Client: The target is the molybdopterin synthase catalytic subunit from Phycisphaerae.

Target sequence: MVHETKIQITFEHQSVDVEKASALPSIGCGGECIFVGRTRPEQNQTHGALLALSYDCYEEMAERELRKLAEEAINRFEIRHIRITHSVATVPIDEASVVIAVCSDHRDDAFIACKFLIDLLKQRVPIWKQEMWEDGTTWSTGIPLVTA

Starting minibinder: SEEEEELVDFFVKFFKYIMRRYGSDDSGSESVARDIYERFVKMLRRFSKYHGLSESIKDEMIRKMRKVLKEQ

In silico complex, binder last:
Amino acid sequence: MVHETKIQITFEHQSVDVEKASALPSIGCGGECIFVGRTRPEQNQTHGALLALSYDCYEEMAERELRKLAEEAINRFEIRHIRITHSVATVPIDEASVVIAVCSDHRDDAFIACKFLIDLLKQRVPIWKQEMWEDGTTWSTGIPLVTA
Amino acid sequence: SEEEEELVDFFVKFFKYIMRRYGSDDSGSESVARDIYERFVKMLRRFSKYHGLSESIKDEMIRKMRKVLKEQ
Repeated sequence: MVHETKIQITFEHQSVDVEKASALPSIGCGGECIFVGRTRPEQNQTHGALLALSYDCYEEMAERELRKLAEEAINRFEIRHIRITHSVATVPIDEASVVIAVCSDHRDDAFIACKFLIDLLKQRVPIWKQEMWEDGTTWSTGIPLVTA
Repeated sequence: SEEEEELVDFFVKFFKYIMRRYGSDDSGSESVARDIYERFVKMLRRFSKYHGLSESIKDEMIRKMRKVLKEQ
């Protein structure tokens, strides 16, 4: 068993199905942590309500960067399994754009690794994000979400 | 180095892909294309810090992205 069997990375061409993306082979794990990122409602004075966030990437590059992060987490936090699923499609309000699922022997490792992964995904993985507004305006941010 | 060149190639391909899809549909297409470029420069800074890219590699990436922008 090598790192690749411990790491599953998936790009979905729709909003992420949270229940399926959270499934891990967690037998024997005492800790499991799941992070779900969703499109939040927002209002813009000029453009009205945010309708959706649209994501895109060069999947080969994004997968390589995600795998590097996952391997780092396994080496630092004694993690048994990591599943990272990110949408590369339009994700409406309240739907999921990303799910990170982690399991470990003990809960502290799972919490720390899960937070590590989402924070660094948002900072380092090259994923294009585009905002879609009520007035039809489309913004290109090009920067991963930086929401705490 | 070969690893740095691969990263440059991937990043520039990503920029070209996004520009092709989102950079030319509007009567104000120059402003949209420029906005995409500026957003990619910000992404480049974070990407470069993570990978420890030299200043010359960063300059090369910027130069290639500017060429793509001018050709749009």

Consultant: All structures and binding effects here are predictions from modelled interfaces, not measurements.

Client: The binder's Arg46, on helix 2, rests against the target's Val146. Is R46D harmful or helpful?

Consultant: Neither, apparently: predicted binding is about the same. Asp46 only grazes the target's Gln123. Since shortening the side chain and reversing its charge costs so little, the Val146 contact is probably dispensable. The starting design remains the incumbent.

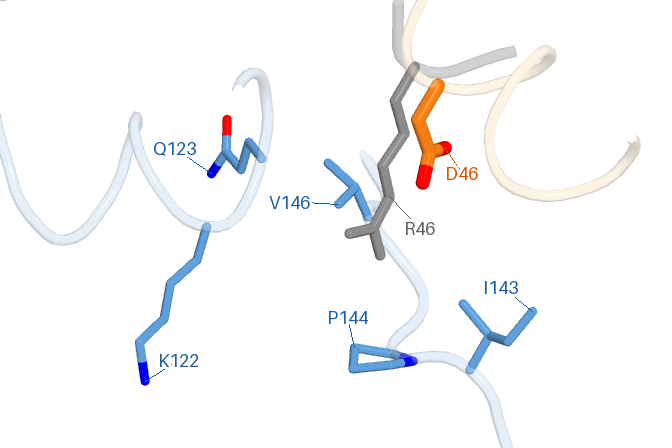
R46D near the target's Gln123 and Val146, with the old side chain gray, the new one orange and target residues blue. The close-ups each come from a single predicted structure, whose polar contacts are dashed; the text goes by what most predictions agree on, which may be fewer bonds.

Client: The binder's Phe14, on helix 1, sits among the target's Cys57, Tyr58, Pro126, Ile127 and Trp128. I'm worried F14W might wreck binding. Should I be?

Consultant: Yes, binding is predicted to worsen. Of those partners, Trp14 keeps only Pro126. Its larger ring system probably cannot settle into the space that phenylalanine fills, so Phe14 stays.

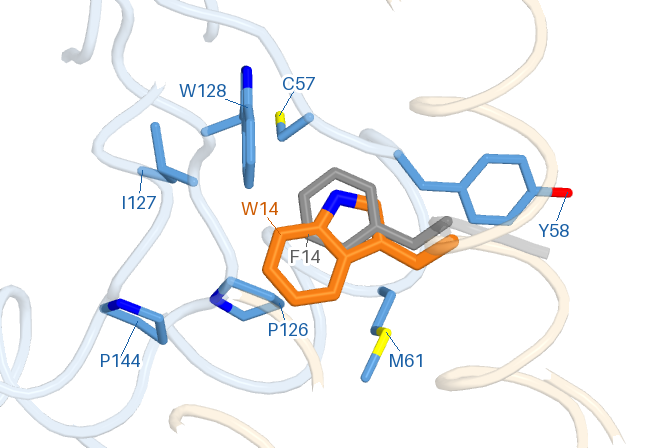
F14W with the target's Cys57, Tyr58, Pro126, Ile127 and Trp128.

Client: Take Phe14 again, along with the binder's Phe47, which leans on the target's Met61. Is the F14M and F47Y mutant an improvement or a regression over the incumbent?

Consultant: A regression, as modelled. Met14 holds the target's Tyr58, Pro126 and Ile127 but loses Cys57 and Trp128. Tyr47 leaves Met61 for Arg124 and Leu145, and the binder's Tyr22 comes off Trp128. Looser hydrophobic packing may explain it, but either mutation could be responsible. Neither is kept.

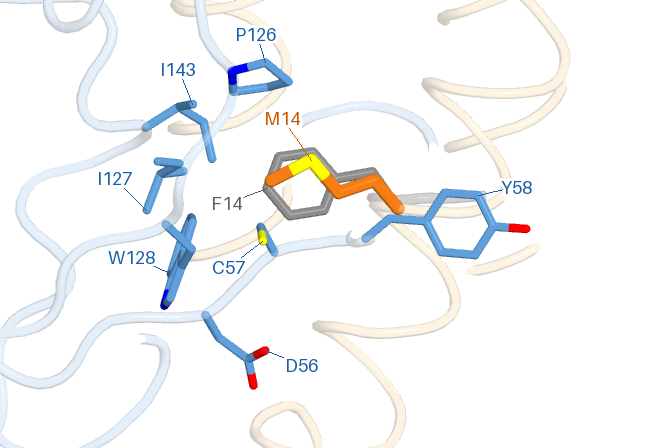
F14M with the target's Cys57, Tyr58, Pro126, Ile127 and Trp128.

Client: The binder's Ile36, on helix 2, lies against the target's Trp128. I'm planning to introduce I36W. What happens to binding?

Consultant: Predicted binding decreases sharply. The mutant has no reliably modelled binding position, so its contacts cannot be read. A plausible inference is that the space beside Trp128 fits a compact branched side chain and has no room for an indole. Ile36 stays.

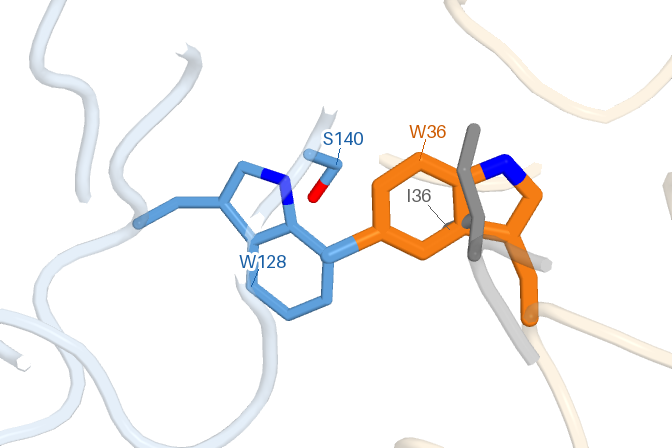
I36W with the target's Trp128 and Ser140.

Client: I only have budget for mutants that improve binding. The binder's Met43, on helix 2, touches the target's Pro126. Does M43F qualify?

Consultant: It qualifies; predicted binding goes up. Phe43 keeps Pro126 and also reaches the target's Arg124, while the binder's Tyr50 picks up Lys68. A flat, rigid ring probably covers the proline better than a flexible methionine does. This mutant becomes the incumbent.

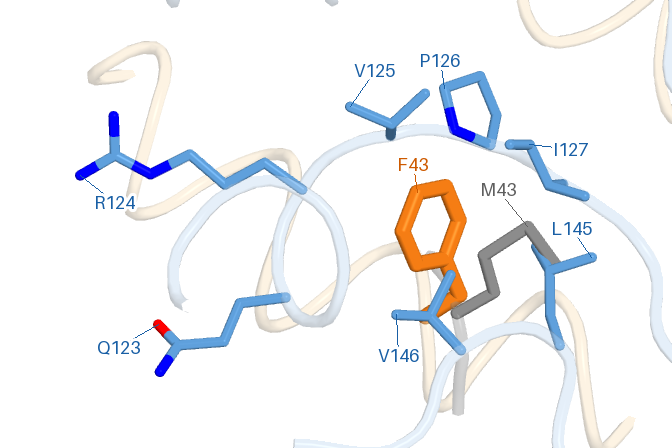
M43F with the target's Arg124 and Pro126.

Client: On helix 1, the binder's Phe10 contacts the target's Tyr58, Glu60, Met61 and Arg64. The binder's Tyr22 hydrogen-bonds to Asp56 and lies against Trp128 and Gln130. Does F10W with Y22F strengthen binding?

Consultant: No, binding is expected to get weaker. Trp10 loses Arg64, and Phe22, lacking a hydroxyl, loses the bond to Asp56. The binder's Phe14 also trades Met61 for Ile127. The missing hydrogen bond is a reasonable suspect, but so is the bulkier ring at position 10. The incumbent stands.

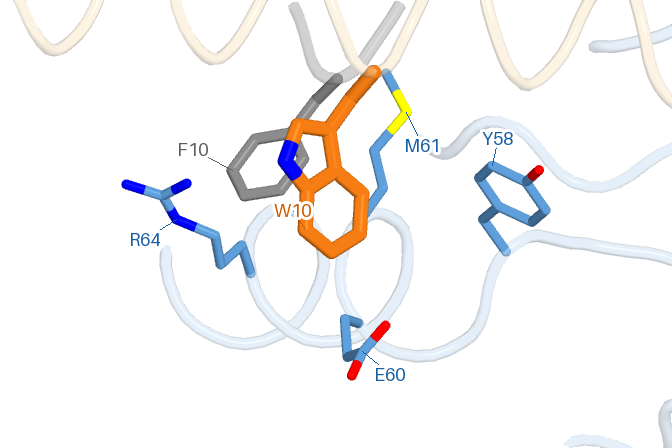
F10W with the target's Tyr58, Glu60, Met61 and Arg64.

Client: The binder's Lys42, on helix 2, has no lasting contact with the target. Is K42L harmful or helpful?

Consultant: Neither, going by the prediction. Leu42 just brushes the target's Leu145, and the binder's Tyr50 slips off Lys68. The leucine probably sits too far out to bury much surface, and it is not adopted.

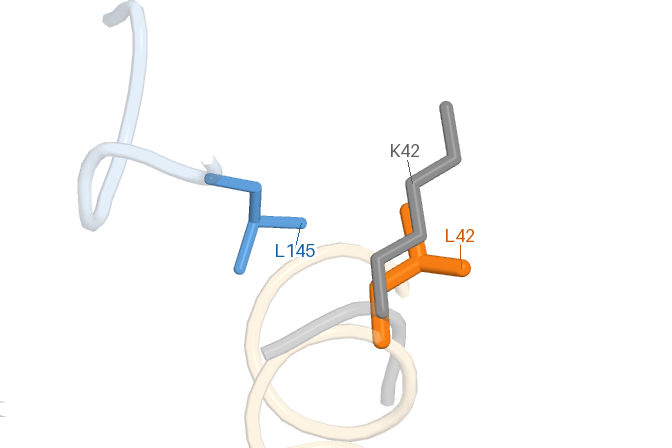
K42L with the target's Leu145.

Client: The binder's Asp35, on the same helix, also lacks a regular partner on the target. Should I worry that D35L might wreck binding?

Consultant: No, it seems to leave predicted binding alone. Leu35 finds no partner either, although the binder's Arg39 stops resting on the target's Trp128. A hydrophobic group presumably offers little without a surface to cover. Asp35 stays.

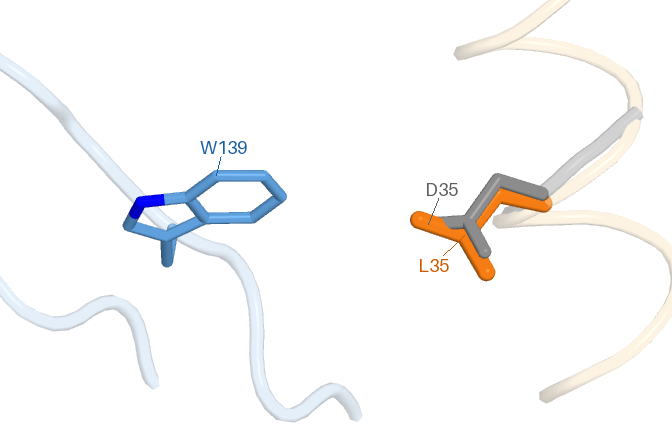
D35L with the target's Trp139.

Client: The binder's Glu6 forms a salt bridge with the target's Arg64, which Phe10 also touches, along with Tyr58, Glu60 and Met61. Is E6Q with F10D an improvement or a regression?

Consultant: A predicted improvement. Asp10 takes over the salt bridge and still touches Met61, while neutral Gln6 rests against Arg64. The binder's Glu3 gains a salt bridge with the target's Lys68, which Tyr50 lets go. Position 10 may be a better place from which to pair with Arg64, though the mutations cannot be credited separately. Both enter the incumbent.

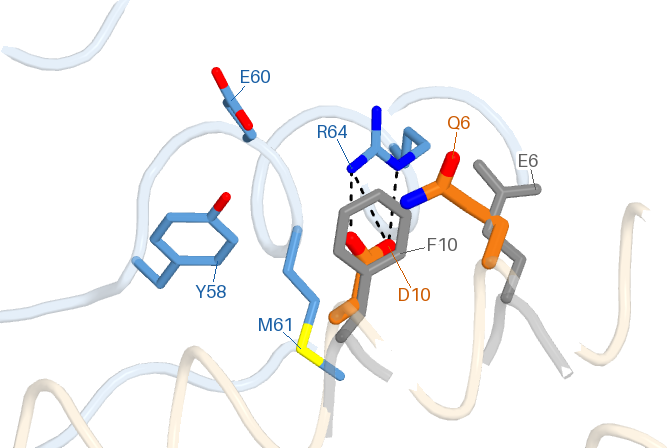
F10D and E6Q with the target's Tyr58, Glu60, Met61 and Arg64.

Client: The binder's Phe47, on helix 2, still leans on the target's Met61. If I introduce F47L, what happens to binding?

Consultant: It decreases in the prediction. Leu47 loses Met61 and only skims the target's Glu65 and Arg124. Other contacts shift too, with the binder's Gln6 leaving Arg64 and Lys13 leaving Tyr58. Leucine is probably too short to reach the methionine. The earlier tyrosine also lost Met61, so this contact seems to suit phenylalanine specifically, and Phe47 stays.

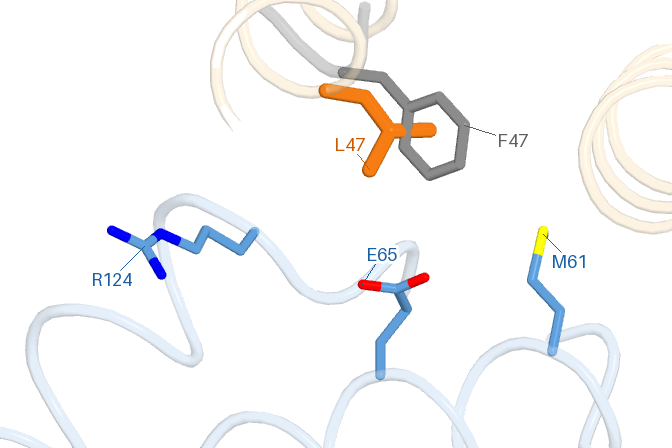
F47L with the target's Met61, Glu65 and Arg124.

Client: The binder's Leu7, on helix 1, makes only glancing contact with the target's Glu65 and Lys68. Does L7R earn a place in my budget?

Consultant: It does; computed binding goes up. Arg7 forms a salt bridge with Glu65, a charged neighbour that leucine could do little with. It also brings a positive charge close to Lys68, and the binder's Glu3 loses its bridge to that lysine. The new pairing apparently outweighs these costs, and Arg7 joins the incumbent.

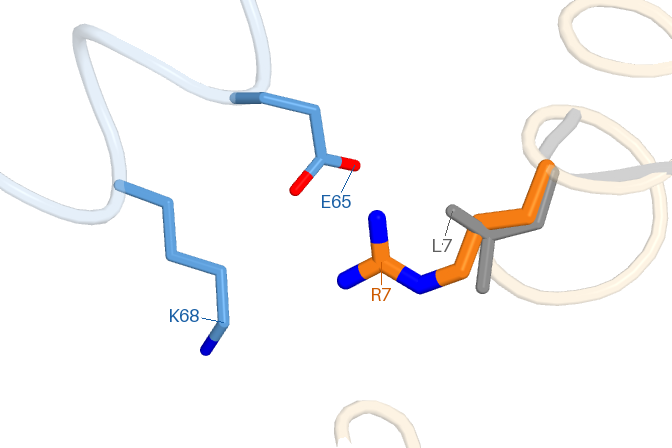
L7R with the target's Glu65 and Lys68.

Client: The binder's His51, on helix 2, hydrogen-bonds to the target's Glu65 and lies against Lys68. Does H51N strengthen binding?

Consultant: No, modelled binding gets weaker. Asn51 hydrogen-bonds to Lys68 but gives up Glu65. The swap is evidently unequal, perhaps because histidine's longer reach and flat ring let it engage both residues together. His51 is retained.

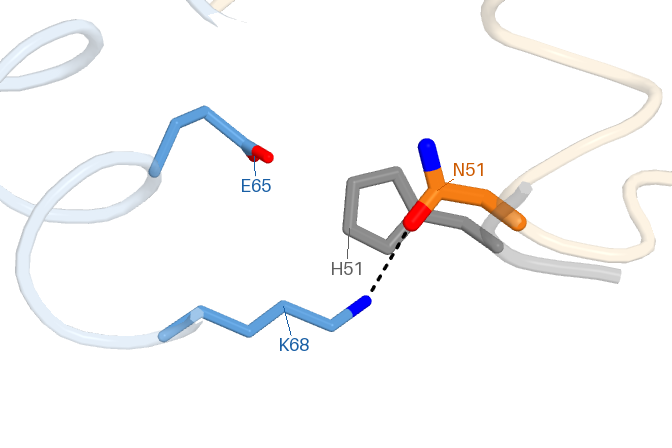
H51N with the target's Glu65 and Lys68.

Client: The binder's Ile18, on helix 1, sits against the target's Trp128. Is I18L harmful or helpful?

Consultant: Very harmful, the prediction suggests. Leu18 still touches Trp128, and the binder's Glu3 even regains its salt bridge with Lys68, so the contacts do not explain the drop. Leucine branches farther from the backbone than isoleucine, and that shape difference may matter here. Ile18 stays.

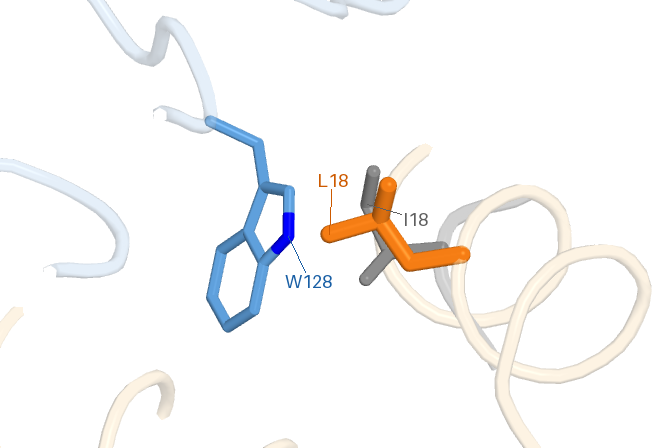
I18L with the target's Trp128.

Client: The binder's Tyr50 lies on the target's Arg124, while the binder's Ile57, on helix 3, has no consistent target contact. I'm worried about Y50G with I57V. Should I be?

Consultant: Yes, binding is predicted to worsen greatly. Gly50 hardly reaches Arg124, and Val57 stays clear of the target. Nearby contacts rearrange, with the binder's His51 meeting Arg124 and Phe14 leaving Met61 and Ile143. Glycine removes the ring and tends to loosen helices, making it the likelier cause, though the valine could disturb the binder's own packing. Neither is kept.

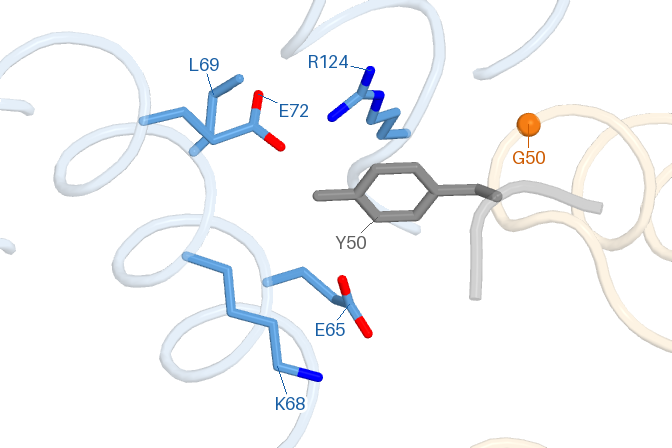
Y50G with the target's Glu65, Lys68 and Arg124.

Client: The binder's Val32, on helix 2, makes no sustained contact with the target. Is V32K an improvement or a regression?

Consultant: Neither; it is predicted to perform on par. Lys32 does not engage the target either, so its charge probably has nothing to act on across the interface. The incumbent is unchanged.

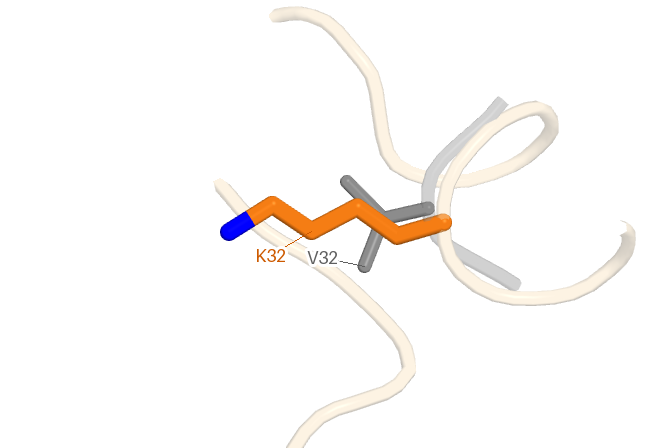
V32K, with no target residue near enough to be drawn.

Client: The binder's Asp10 touches the target's Met61 and forms a salt bridge with Arg64. I'm planning D10W. What happens to binding?

Consultant: Expect a large decrease. Trp10 spreads over the target's Tyr58, Glu60, Met61 and Arg64, but the salt bridge disappears, and the binder's Gln6 also leaves Arg64. With position 6 now neutral, neither position offers that arginine a countercharge. Broader contact apparently cannot replace the charge pairing, so Asp10 stays.

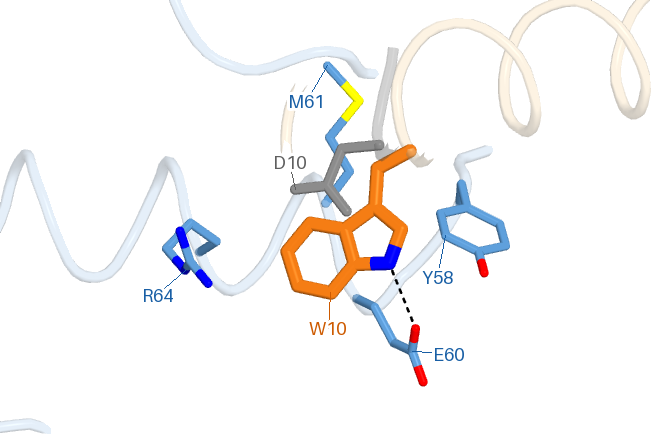
D10W with the target's Tyr58, Glu60, Met61 and Arg64.

Client: The binder's Phe11 presses on the target's Met61. The binder's Arg39 lies on Trp128 and hydrogen-bonds to the backbone of Ser140 and Thr141. Does F11M with R39L qualify for my budget?

Consultant: It doesn't; predicted binding goes down. Met11 scarcely touches Met61. Leu39 contacts the target's Trp128, Ser140 and Gly142, but its side chain cannot make hydrogen bonds. Either the thinner cover on Met61 or the lost backbone bonds could account for the result. Both mutations are dropped.

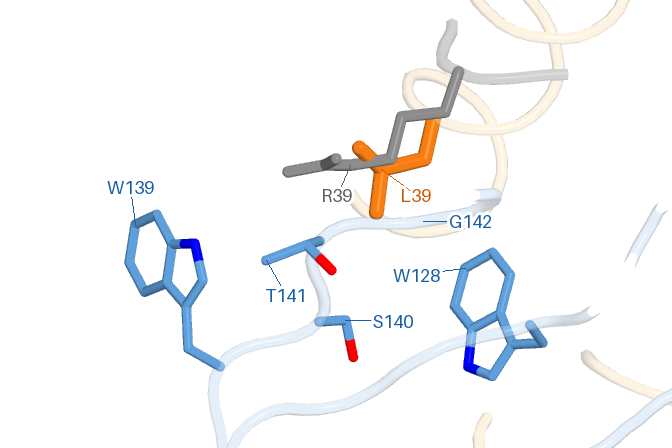
R39L with the target's Trp128, Ser140, Thr141 and Gly142.

Client: The binder therefore still has Arg39 on Trp128 and that stretch of target backbone, and Tyr50 on Arg124. Does R39L with Y50G strengthen binding?

Consultant: No, binding is predicted to get much weaker. Leu39 keeps only Trp128, and Gly50 has almost no contact with Arg124. The binder's Phe43 and Arg46 also leave the target's Pro144, and His51 leaves Lys68. Both mutants containing Y50G fall steeply, which points toward Tyr50 being important, although that mutation never appears alone. The incumbent stands.

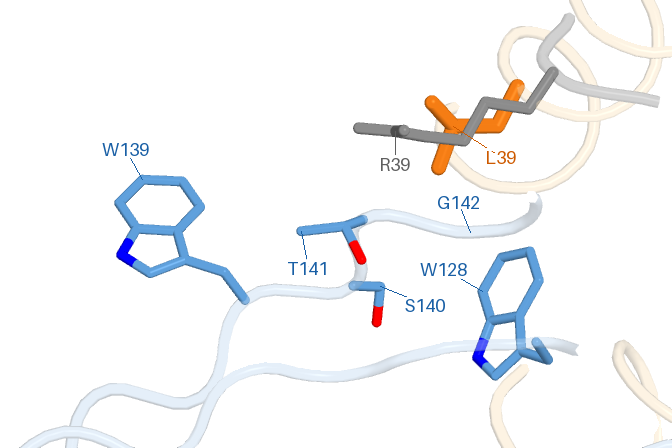
R39L with the target's Trp128, Ser140 and Thr141.

Client: Which design comes out best overall?

Consultant: The incumbent, carrying E6Q, L7R, F10D and M43F. It is predicted to bind far better than the starting design, and its interface is modelled with confidence.

Final sequence: SEEEEQRVDDFVKFFKYIMRRYGSDDSGSESVARDIYERFVKFLRRFSKYHGLSESIKDEMIRKMRKVLKEQ

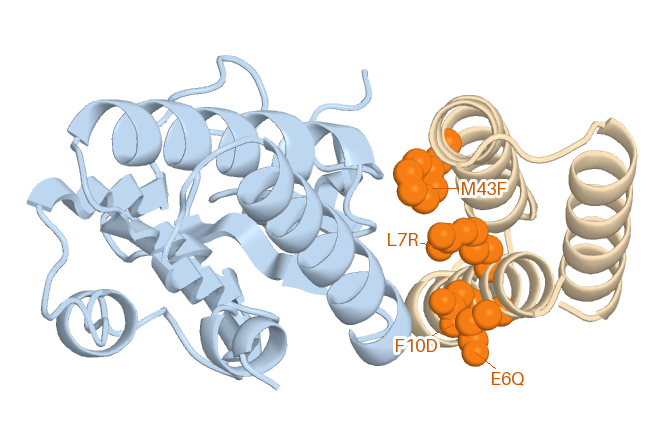
The final complex, with the target pale blue, the binder pale orange and the side chains that differ from the start as orange spheres.

Client: What does this target want from a binder?

Consultant: The predictions favor a closely fitted hydrophobic centre. On the binder, that means Phe14 against the target's Tyr58, Met61, Pro126 and Ile143, Phe43 over Pro126, and Phe47 on Met61. The target's Trp128 is best served by isoleucines at binder positions 18 and 36. The binder's Phe11 on Met61 and Tyr50 on Arg124 look worth keeping, though the evidence comes from paired mutations.

Around that centre, they favor matched polar partners: the binder's Asp10, alongside Gln6, for the target's Arg64, and Arg7 and His51 for Glu65. The best design also retains Tyr17, Arg21 and Tyr22 around the target's Asp56, and Arg39 bonded to the backbone of Ser140 and Thr141, though none is mutated alone.

The substitutions tried at binder positions 32, 35, 42 and 46 make little predicted difference. The predictions argue against tryptophan at 10, 14 or 36, leucine at 18 or 47, asparagine at 51 and probably glycine at 50. They favor side chains that match the local shape and charge over those that merely add bulk.